Our target is a MaoC-like domain-containing protein from Gammaproteobacteria. The site is a patch of β-strands and neighbouring loops, where hydrophobic side chains lie among charged ones, and the binder is a nanobody.

Here is the target: MSEQLCGQSDWFTISQEQINQFADVTKDHQYLHVDPERASKTPLGGTIAHGFLYLSLLPHLMLEALLEKIGQVTILNYGVNRLRFITPVRADSSIRLNWAVLSDQKKGEGRLLTIEVIIETQKGGKPAMMAEWLLYIVDE

And here is the starting nanobody: QLQLVESGGGLVQAGGSMRLSCAASGSISGYEMGWHRQAPGKQRELVAAILSVYIYYDDSVKGRFTISRDNTKNTVYLQMNSLKVEDTAVYYCARYDFFDDDKYYWGQGTQVTVSS

Structure prediction before any mutation:
């Protein structure tokens, strides 16, 4: 039968500059994200990326590879069934996405993909994030 | 209550191989499963963990140990190759749910003894 459709991204480094830009756009300047001196005095030892920042990177990390496998279709971000931020991502460290399509169901005129997504860090161990991401494939 | 029962442990010579099994009394689908070990006088430490498309290992066992799972049989395996005396420990199976307050369920353990 068919193999489960899945993939793994390249490593992506989240810089302090990117974190600061995300803070500006989202108006979330909590010191743990944007103040290295103050953050270094916490158990985290330094600044960390917003969870929503690396959640927001999912399209960049996955869509090119997905479209290569399923064809060049129009995809809409439909939602998330479940999401948990698990371990923090330190500024200037790298993440990598692991993903697998759990289901592909007809929905209206298109199709709904349910995708398990897991973000790991180069340190290894428990992931930074686990989620079920929903993508709607527009009419083919 | 979820129960995890390890099997497959015993005595093995250094350089040998051994396969551990962990049978769960309930579903493991959708959960992180893992193997931990505790040597005498040491703290319990992670050996390997598996969650769907993401698997990770302690550095001391990379390349020698392989974790796998069979969700239809609710069973997790640890294939241990190129065993070393320092691998001697009680090995515990664990289930972990990232969406349910990070609680571990543990088995009772199986002894692995590697002789020189």
């Amino acid at each position: 039968m068919s193999e489960q459709l899945c993939g793994q991204s390249d490593w992506f480094t989240i810089s302090q500059e990117q974190i600061n830009q995300f803070a500006d756009v989202t108006k979330d300047h909590q010191y743990l994200h944007v103040d290295p001196e103050r953050a270094s005095k916490t158990p985290l030892g330094g600044t960390i990326a917003h969870g929503f920042l690396y959640l927001s990177l999912l399209p960049h990390l996955m869509l090119e590879a997905l479209l290569e496998k399923i064809g060049q279709v129009t995809i809409l971000n439909y939602g998330v069934n479940r999401l948990r931020f698990i371990t923090p991502v330190r500024a200037d460290s790298s993440i990598r996405l692991n993903w697998a399509v759990l289901s592909d169901q007809k929905k209206g005129e298109g199709r709904l993909l349910t995708i398990e997504v897991i973000i790991e860090t180069q340190k290894g161990g428990k992931p930074a994030m686990m989620a079920e991401w929903l993508l709607y494939i527009v009419d083919e | 209550q979820l129960q995890l029962v390890e099997s497959g442990g015993g005595l093995v010579q250094a350089g040998g191989s051994m396969r551990l099994s962990c049978a769960a009394s309930g579903s493991i689908s959708g959960y992180e499963m893992g193997w931990h070990r505790q040597a005498p006088g040491k703290q319990r430490e992670l050996v390997a963990a598996i969650l769907s498309v993401y698997i990770y290992y302690d550095d001391s066992v990379k390349g020698r140990f392989t974790i796998s799972r069979d969700n239809t049989k609710n069973t997790v395996y640890l294939q241990m190759n190129s065993l070393k005396v320092e691998d001697t420990a009680v090995y515990y199976c664990a289930r972990y749910d990232f969406f349910d307050d990070d609680k571990y369920y543990w088995g009772q353990g199986t002894q692995v003894t590697v002789s020189s």

Every structure we discuss is predicted, and every change in binding is a computational model's judgement of that structure, with nothing measured. Residues are numbered sequentially along each chain, without an antibody numbering scheme.

At the start, the nanobody's CDR2 loop lies over the target's Ile118 and its neighbours, while CDR3 runs alongside the strand carrying the target's Arg84. Each step makes one substitution in the best design so far, which we call the parent, and is compared with it.

## Step 1: Y54H

We begin in CDR2 with Y54H. The binder's Tyr54 rests against the target's Ile118, Glu120 and Pro127, and hydrogen-bonds to the backbone of Gly125.

The variant ranks far worse, so we keep the starting design. There is no reliable pose to inspect, but histidine is shorter and more polar, and probably covers this surface less well.

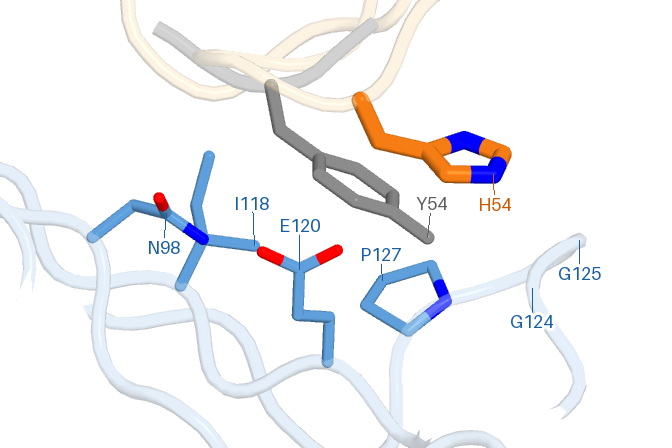
Y54H, with the old side chain in gray, the new one in orange, and target residues including Ile118, Glu120, Gly125 and Pro127 in blue. In every panel, a dashed line is a polar contact in that particular model; the text counts only contacts that most of the models share.

## Step 2: S52K

Nearby, the binder's Ser52 hydrogen-bonds to the target's Glu116. S52K puts a long, positively charged side chain there.

This ranks far worse and is dropped. The model cannot place the nanobody with confidence. Lysine complements glutamate in charge, so the difficulty may be fitting it into a space that suits serine.

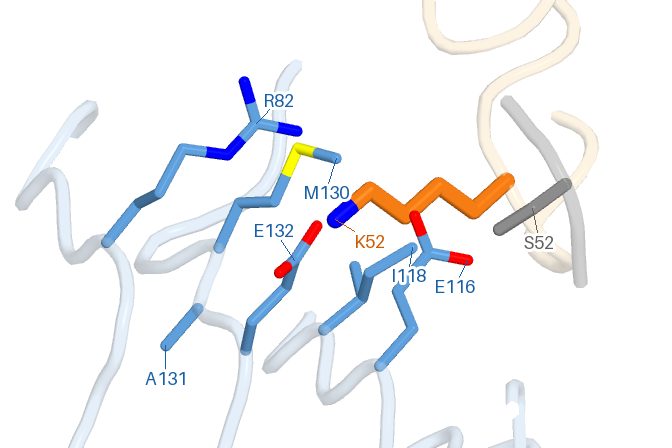
S52K laid onto the parent's pose, near the target's Glu116, Ile118 and Met130.

## Step 3: Y96F

Now to CDR3, where the binder's Tyr96 has no steady contact with the target. Y96F removes its hydroxyl.

The design ranks better and becomes the parent. Phe96 only grazes the target's Lys126, which hardly explains the gain. An indirect effect on how the loop sits is one possibility.

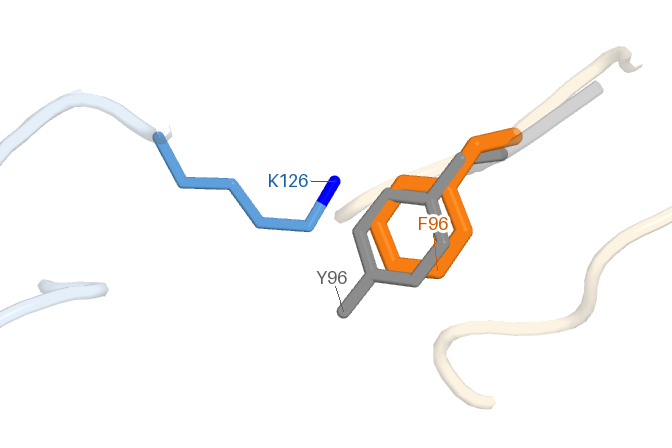
Y96F beside the target's Lys126.

## Step 4: E32H

In CDR1, the parent's Glu32 forms a salt bridge with the target's Lys126. E32H exchanges the acid for a mostly neutral ring.

The result ranks far worse, and Glu32 stays. No trustworthy pose emerges. The likely cost is the lost charge pair, which histidine cannot make with a lysine.

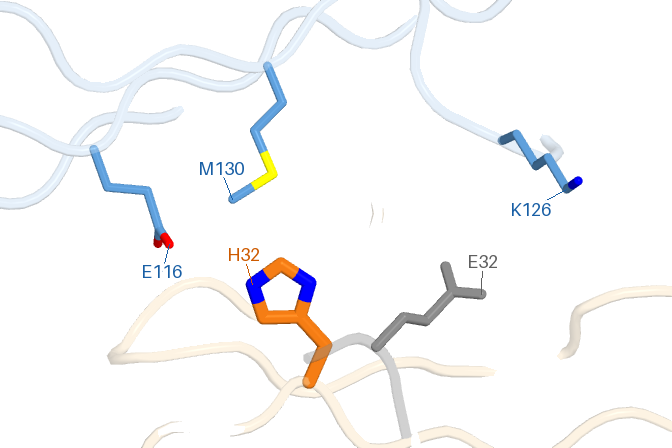
E32H with the target's Glu116, Lys126 and Met130.

## Step 5: Y54H

We meet Y54H again, now in the parent carrying Phe96. The binder's Tyr54 still touches the target's Ile118, Glu120 and Pro127 and bonds to the Gly125 backbone.

Once more it ranks far worse and is discarded. The binding geometry is again uncertain, so Phe96 apparently cannot make up for losing this tyrosine.

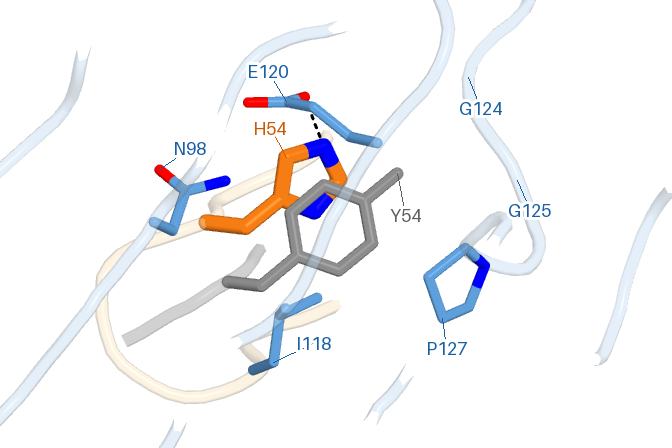
Y54H among the target's Asn98, Ile118, Glu120, Gly125 and Pro127.

## Step 6: F98V

The binder's Phe98, in CDR3, makes a backbone hydrogen bond to the target's Arg84 and lays its ring against Ile86, Lys126 and Pro127. F98V substitutes a smaller, branched hydrophobe.

The two rank about the same, so the parent stands. Val98 keeps the backbone bond and touches the target's Arg84, Ile86 and Met130, while the binder's Asp101 gains a salt bridge to that arginine. These contacts may offset the ones lost with the ring.

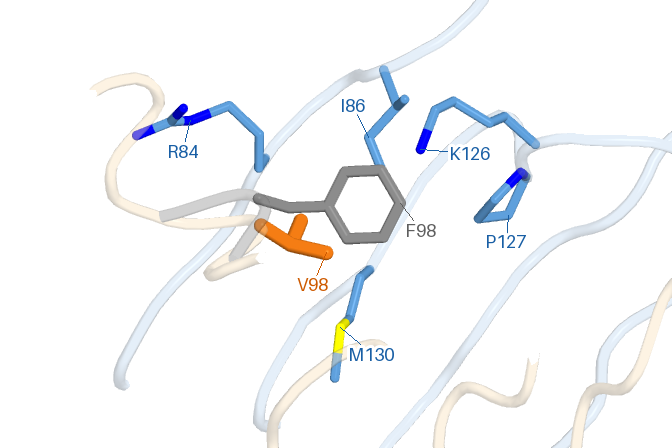
F98V with the target's Arg84, Ile86, Lys126, Pro127 and Met130.

## Step 7: F98D

At the same position, F98D puts a short acid in place of the ring that meets the target's Ile86, Lys126 and Pro127.

This one ranks far worse, and we set it aside. Without a dependable pose we can only infer why: despite the nearby lysine, a carboxylate probably pays heavily for shedding water against a largely nonpolar surface.

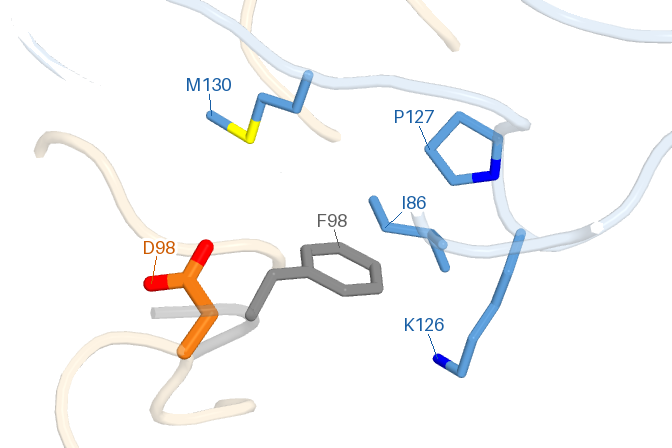
F98D laid onto the parent's pose, with the target's Ile86, Lys126, Pro127 and Met130.

## Step 8: Y56E

Back in CDR2, the binder's Tyr56 leans on the target's Gly125 and Lys126. Y56E brings a negative charge close to that lysine.

It ranks far worse than the parent, which we keep. The model settles on no convincing complex. A flat ring can cover backbone and the hydrocarbon stem of a lysine, and a possible charge pair seems a poor replacement.

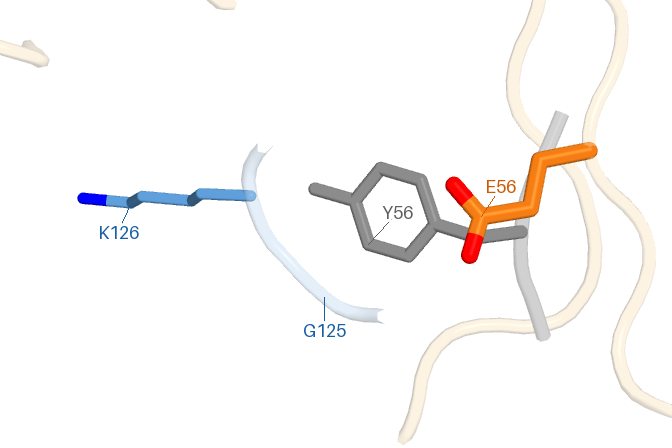
Y56E next to the target's Gly125 and Lys126.

## Step 9: F98Y

F98Y adds a hydroxyl to the binder's Phe98, whose ring sits against the target's Ile86, Lys126 and Pro127.

The variant ranks better, and we carry Tyr98 forward with Phe96. It retains those contacts and the backbone bond to the target's Arg84, and also reaches Met130. The fuller packing may help. Taken with valine and aspartate, this suggests a position that accepts uncharged side chains with enough nonpolar surface.

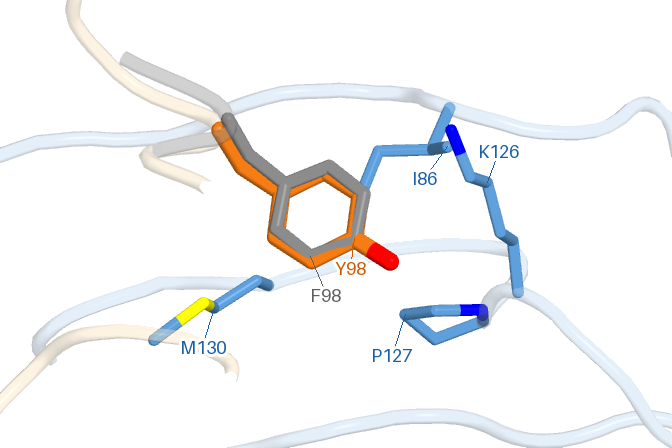
F98Y with the target's Ile86, Lys126, Pro127 and Met130.

## Step 10: S52V

S52V replaces the binder's Ser52, the hydrogen-bond partner of the target's Glu116, with a small hydrophobe.

Valine ranks worse, so serine remains. Val52 touches the glutamate, but its side chain cannot hydrogen-bond. It probably puts extra bulk beside a charged group while offering nothing polar in return.

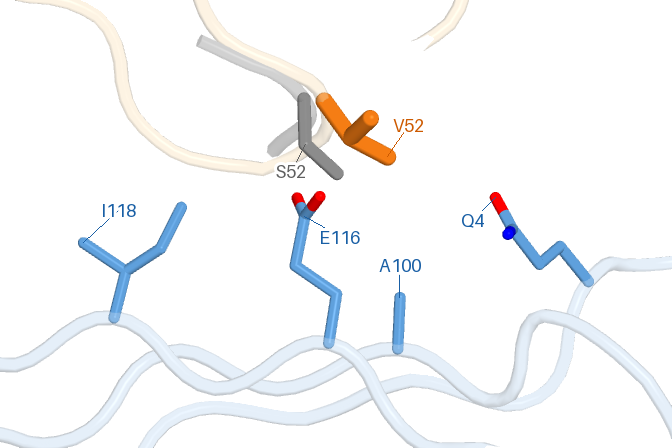
S52V near the target's Gln4, Ala100, Glu116 and Ile118.

## Step 11: L51V

Next door in CDR2, the binder's Leu51 contacts the target's Ile118 and Met130. L51V shortens it by one carbon and moves the branch closer to the backbone.

This ranks better, and Val51 joins Phe96 and Tyr98 in the parent. Valine touches the same hydrophobic pair, and the binder's Ser52 now nestles against the target's Glu116 as well as bonding to it. Perhaps the smaller side chain lets the loop settle closer.

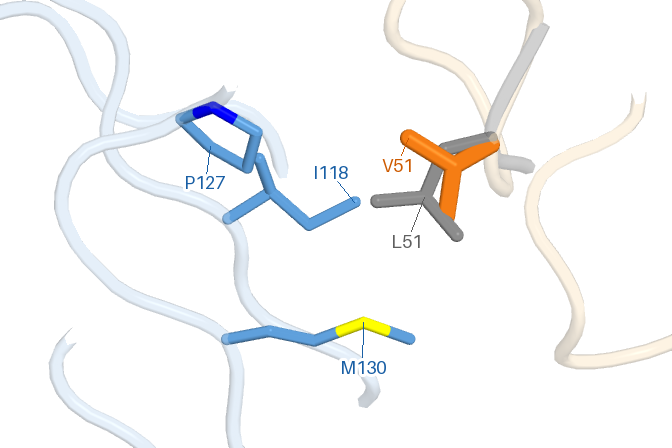
L51V with the target's Ile118, Pro127 and Met130.

## Step 12: V53Q

In this parent, Val53 of CDR2 touches the target's Cys6 and Asn98. V53Q makes it longer and polar.

The ranking is essentially unchanged, and we keep valine. Gln53 meets only the cysteine, while the binder's Tyr54 gains packing against the target's Gly125. The loss and the gain may simply cancel.

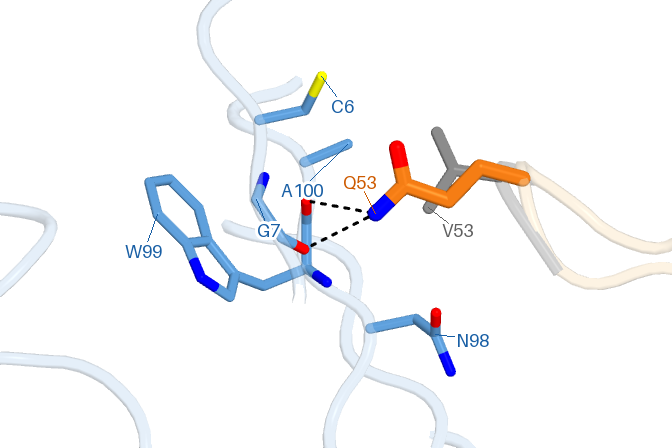
V53Q near the target's Cys6, Asn98 and Ala100.

## Step 13: S52R

The binder's Ser52 now both hydrogen-bonds to the target's Glu116 and sits snugly against it. S52R introduces a large, positive side chain.

The design ranks worse and goes no further. Arg52 does form a salt bridge with the target's Glu116, and presses against both it and Ile118, so the contacts alone don't explain the drop. Lysine, valine and arginine are all larger than serine, which suggests that size matters here.

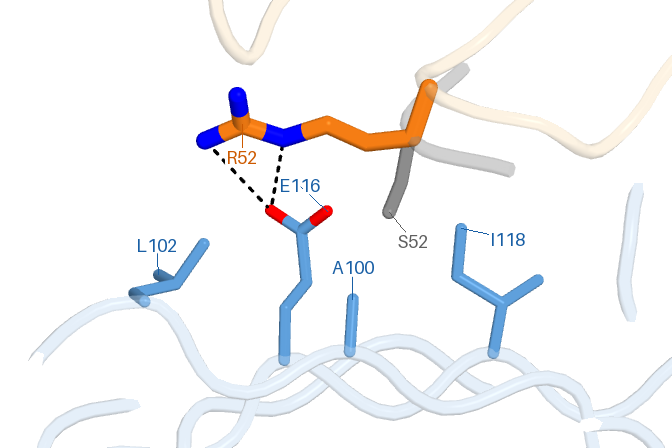
S52R with the target's Ala100, Leu102, Glu116 and Ile118.

## Step 14: G30K

In CDR1, the binder's Gly30 just brushes the target's Arg82, Glu116 and Met130. G30K gives it a long, charged side chain.

It ranks about level with the parent and is not adopted. Lys30 lies against the target's Arg82 and forms a salt bridge with Glu132, but the binder's Tyr98 loses touch with the target's Met130. That loss may balance the gain, and salt bridges often add little when exposed to water.

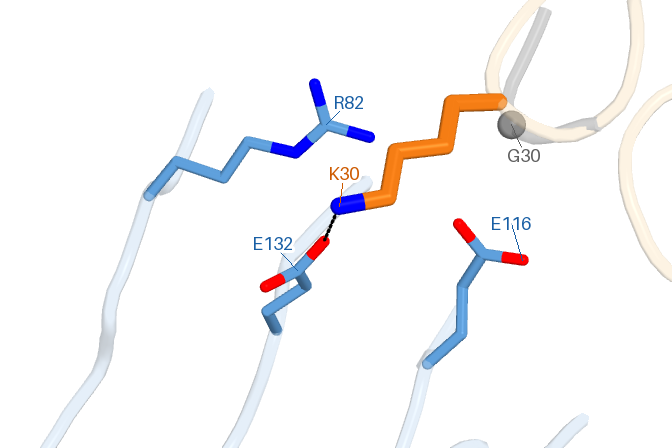
G30K with the target's Arg82, Glu116 and Glu132.

## Step 15: Y56S

Y56S takes the binder's Tyr56, which covers the target's Gly125 and Lys126, down to a small side chain that still has a hydroxyl.

Serine ranks worse, and the tyrosine stays. Ser56 makes only glancing contact with the glycine. Since glutamate also fell short, the ring's broad surface is probably what counts.

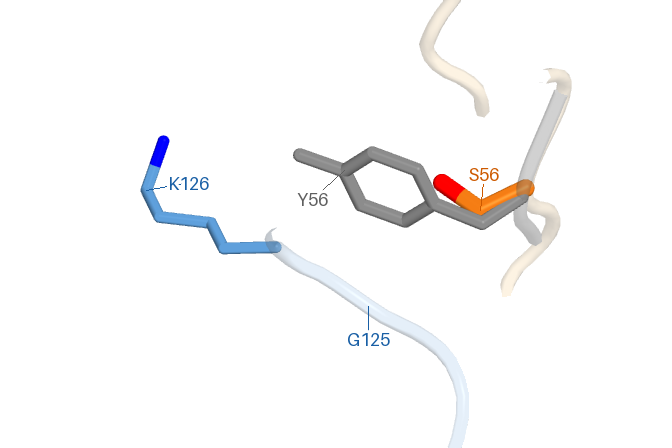
Y56S beside the target's Gly125 and Lys126.

## Step 16: Y54H

Y54H returns, in a parent that now has Val51 and Tyr98. Here the binder's Tyr54 touches the target's Asn98 as well as Ile118, Glu120 and Pro127, and bonds to the Gly125 backbone.

It ranks worse, leaving the parent in place. This time we have a pose: His54 keeps the hydrogen bond and most of the packing, but misses the target's Asn98. Elsewhere, the binder's Ser52 loses packing against the target's Glu116, and the binder's Tyr98 against the target's Lys126 and Met130. The larger ring may therefore help seat both loops.

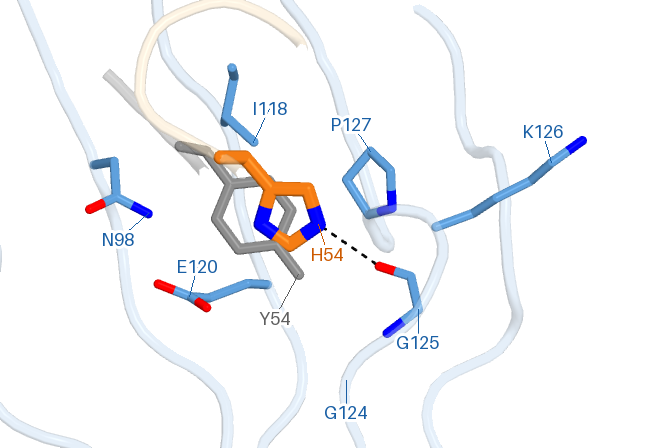
Y54H with target residues including Asn98, Ile118, Glu120, Gly125 and Pro127.

## Step 17: G30S

G30S adds a small polar side chain to the binder's Gly30, which only skims the target's Arg82, Glu116 and Met130.

There is no real difference in rank, so glycine stays. Ser30 hydrogen-bonds to the target's Glu116, perhaps merely replacing a bond to water. As with lysine, a new contact here brings no clear benefit.

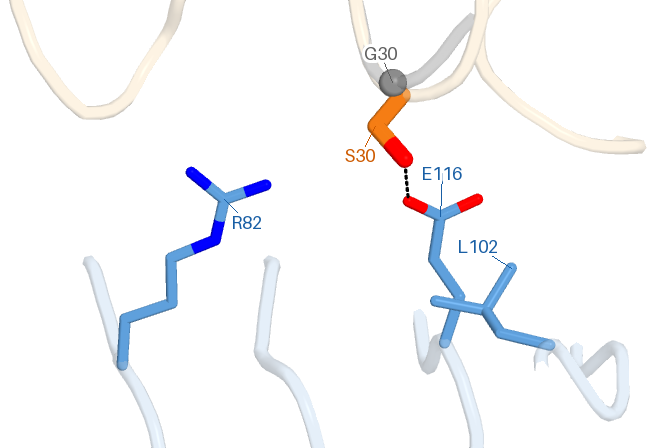
G30S near the target's Arg82, Leu102 and Glu116.

## What this target wants

The best design is the one from step 11, carrying L51V, Y96F and F98Y. It ranks far better than the start, and its interface is predicted with confidence.

Here is its sequence: QLQLVESGGGLVQAGGSMRLSCAASGSISGYEMGWHRQAPGKQRELVAAIVSVYIYYDDSVKGRFTISRDNTKNTVYLQMNSLKVEDTAVYYCARFDYFDDDKYYWGQGTQVTVSS

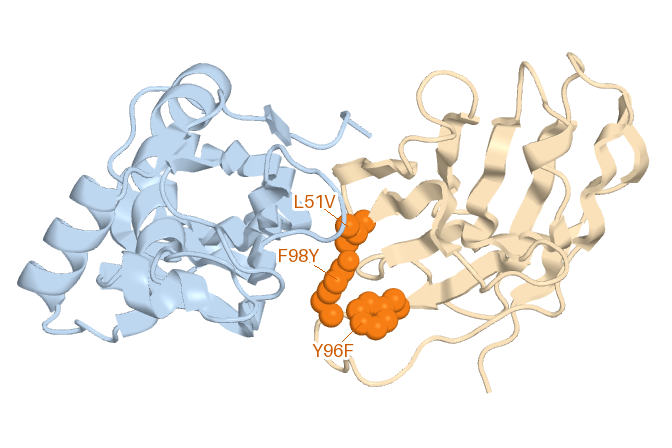
The final complex, with the target in pale blue, the binder in pale orange, and the side chains changed by L51V, Y96F and F98Y as orange spheres.

In CDR2, the predictions favor a compact hydrophobe at binder position 51 against the target's Ile118 and Met130, and a small hydrogen-bond donor at 52 facing the target's Glu116. They favor tyrosines at binder positions 54 and 56, covering the target's loop from Gly125 to Pro127, and an acid at CDR1 position 32 to pair with that loop's Lys126.

In CDR3, they prefer phenylalanine to tyrosine at 96, for reasons the contacts leave open, and an uncharged packing residue at 98, with tyrosine the best of those tried. The binder's Tyr98 and Phe99 both make backbone hydrogen bonds to the target's Arg84, and Phe99 also covers the target's Arg82 to Arg84 and Met130. The binder's Tyr104 hydrogen-bonds to the target's Lys126. Neither Phe99 nor Tyr104 is varied here, so their importance rests on the modelled structure alone.

Binder positions 30 and 53 tolerate the substitutions tried, without benefit. The predictions argue against enlarging 52, replacing the tyrosines at 54 and 56, removing the acid at 32, or putting one at 98. None of the newly introduced charges improves predicted binding, even with an opposite charge nearby. The favored changes are conservative ones that keep the existing contacts.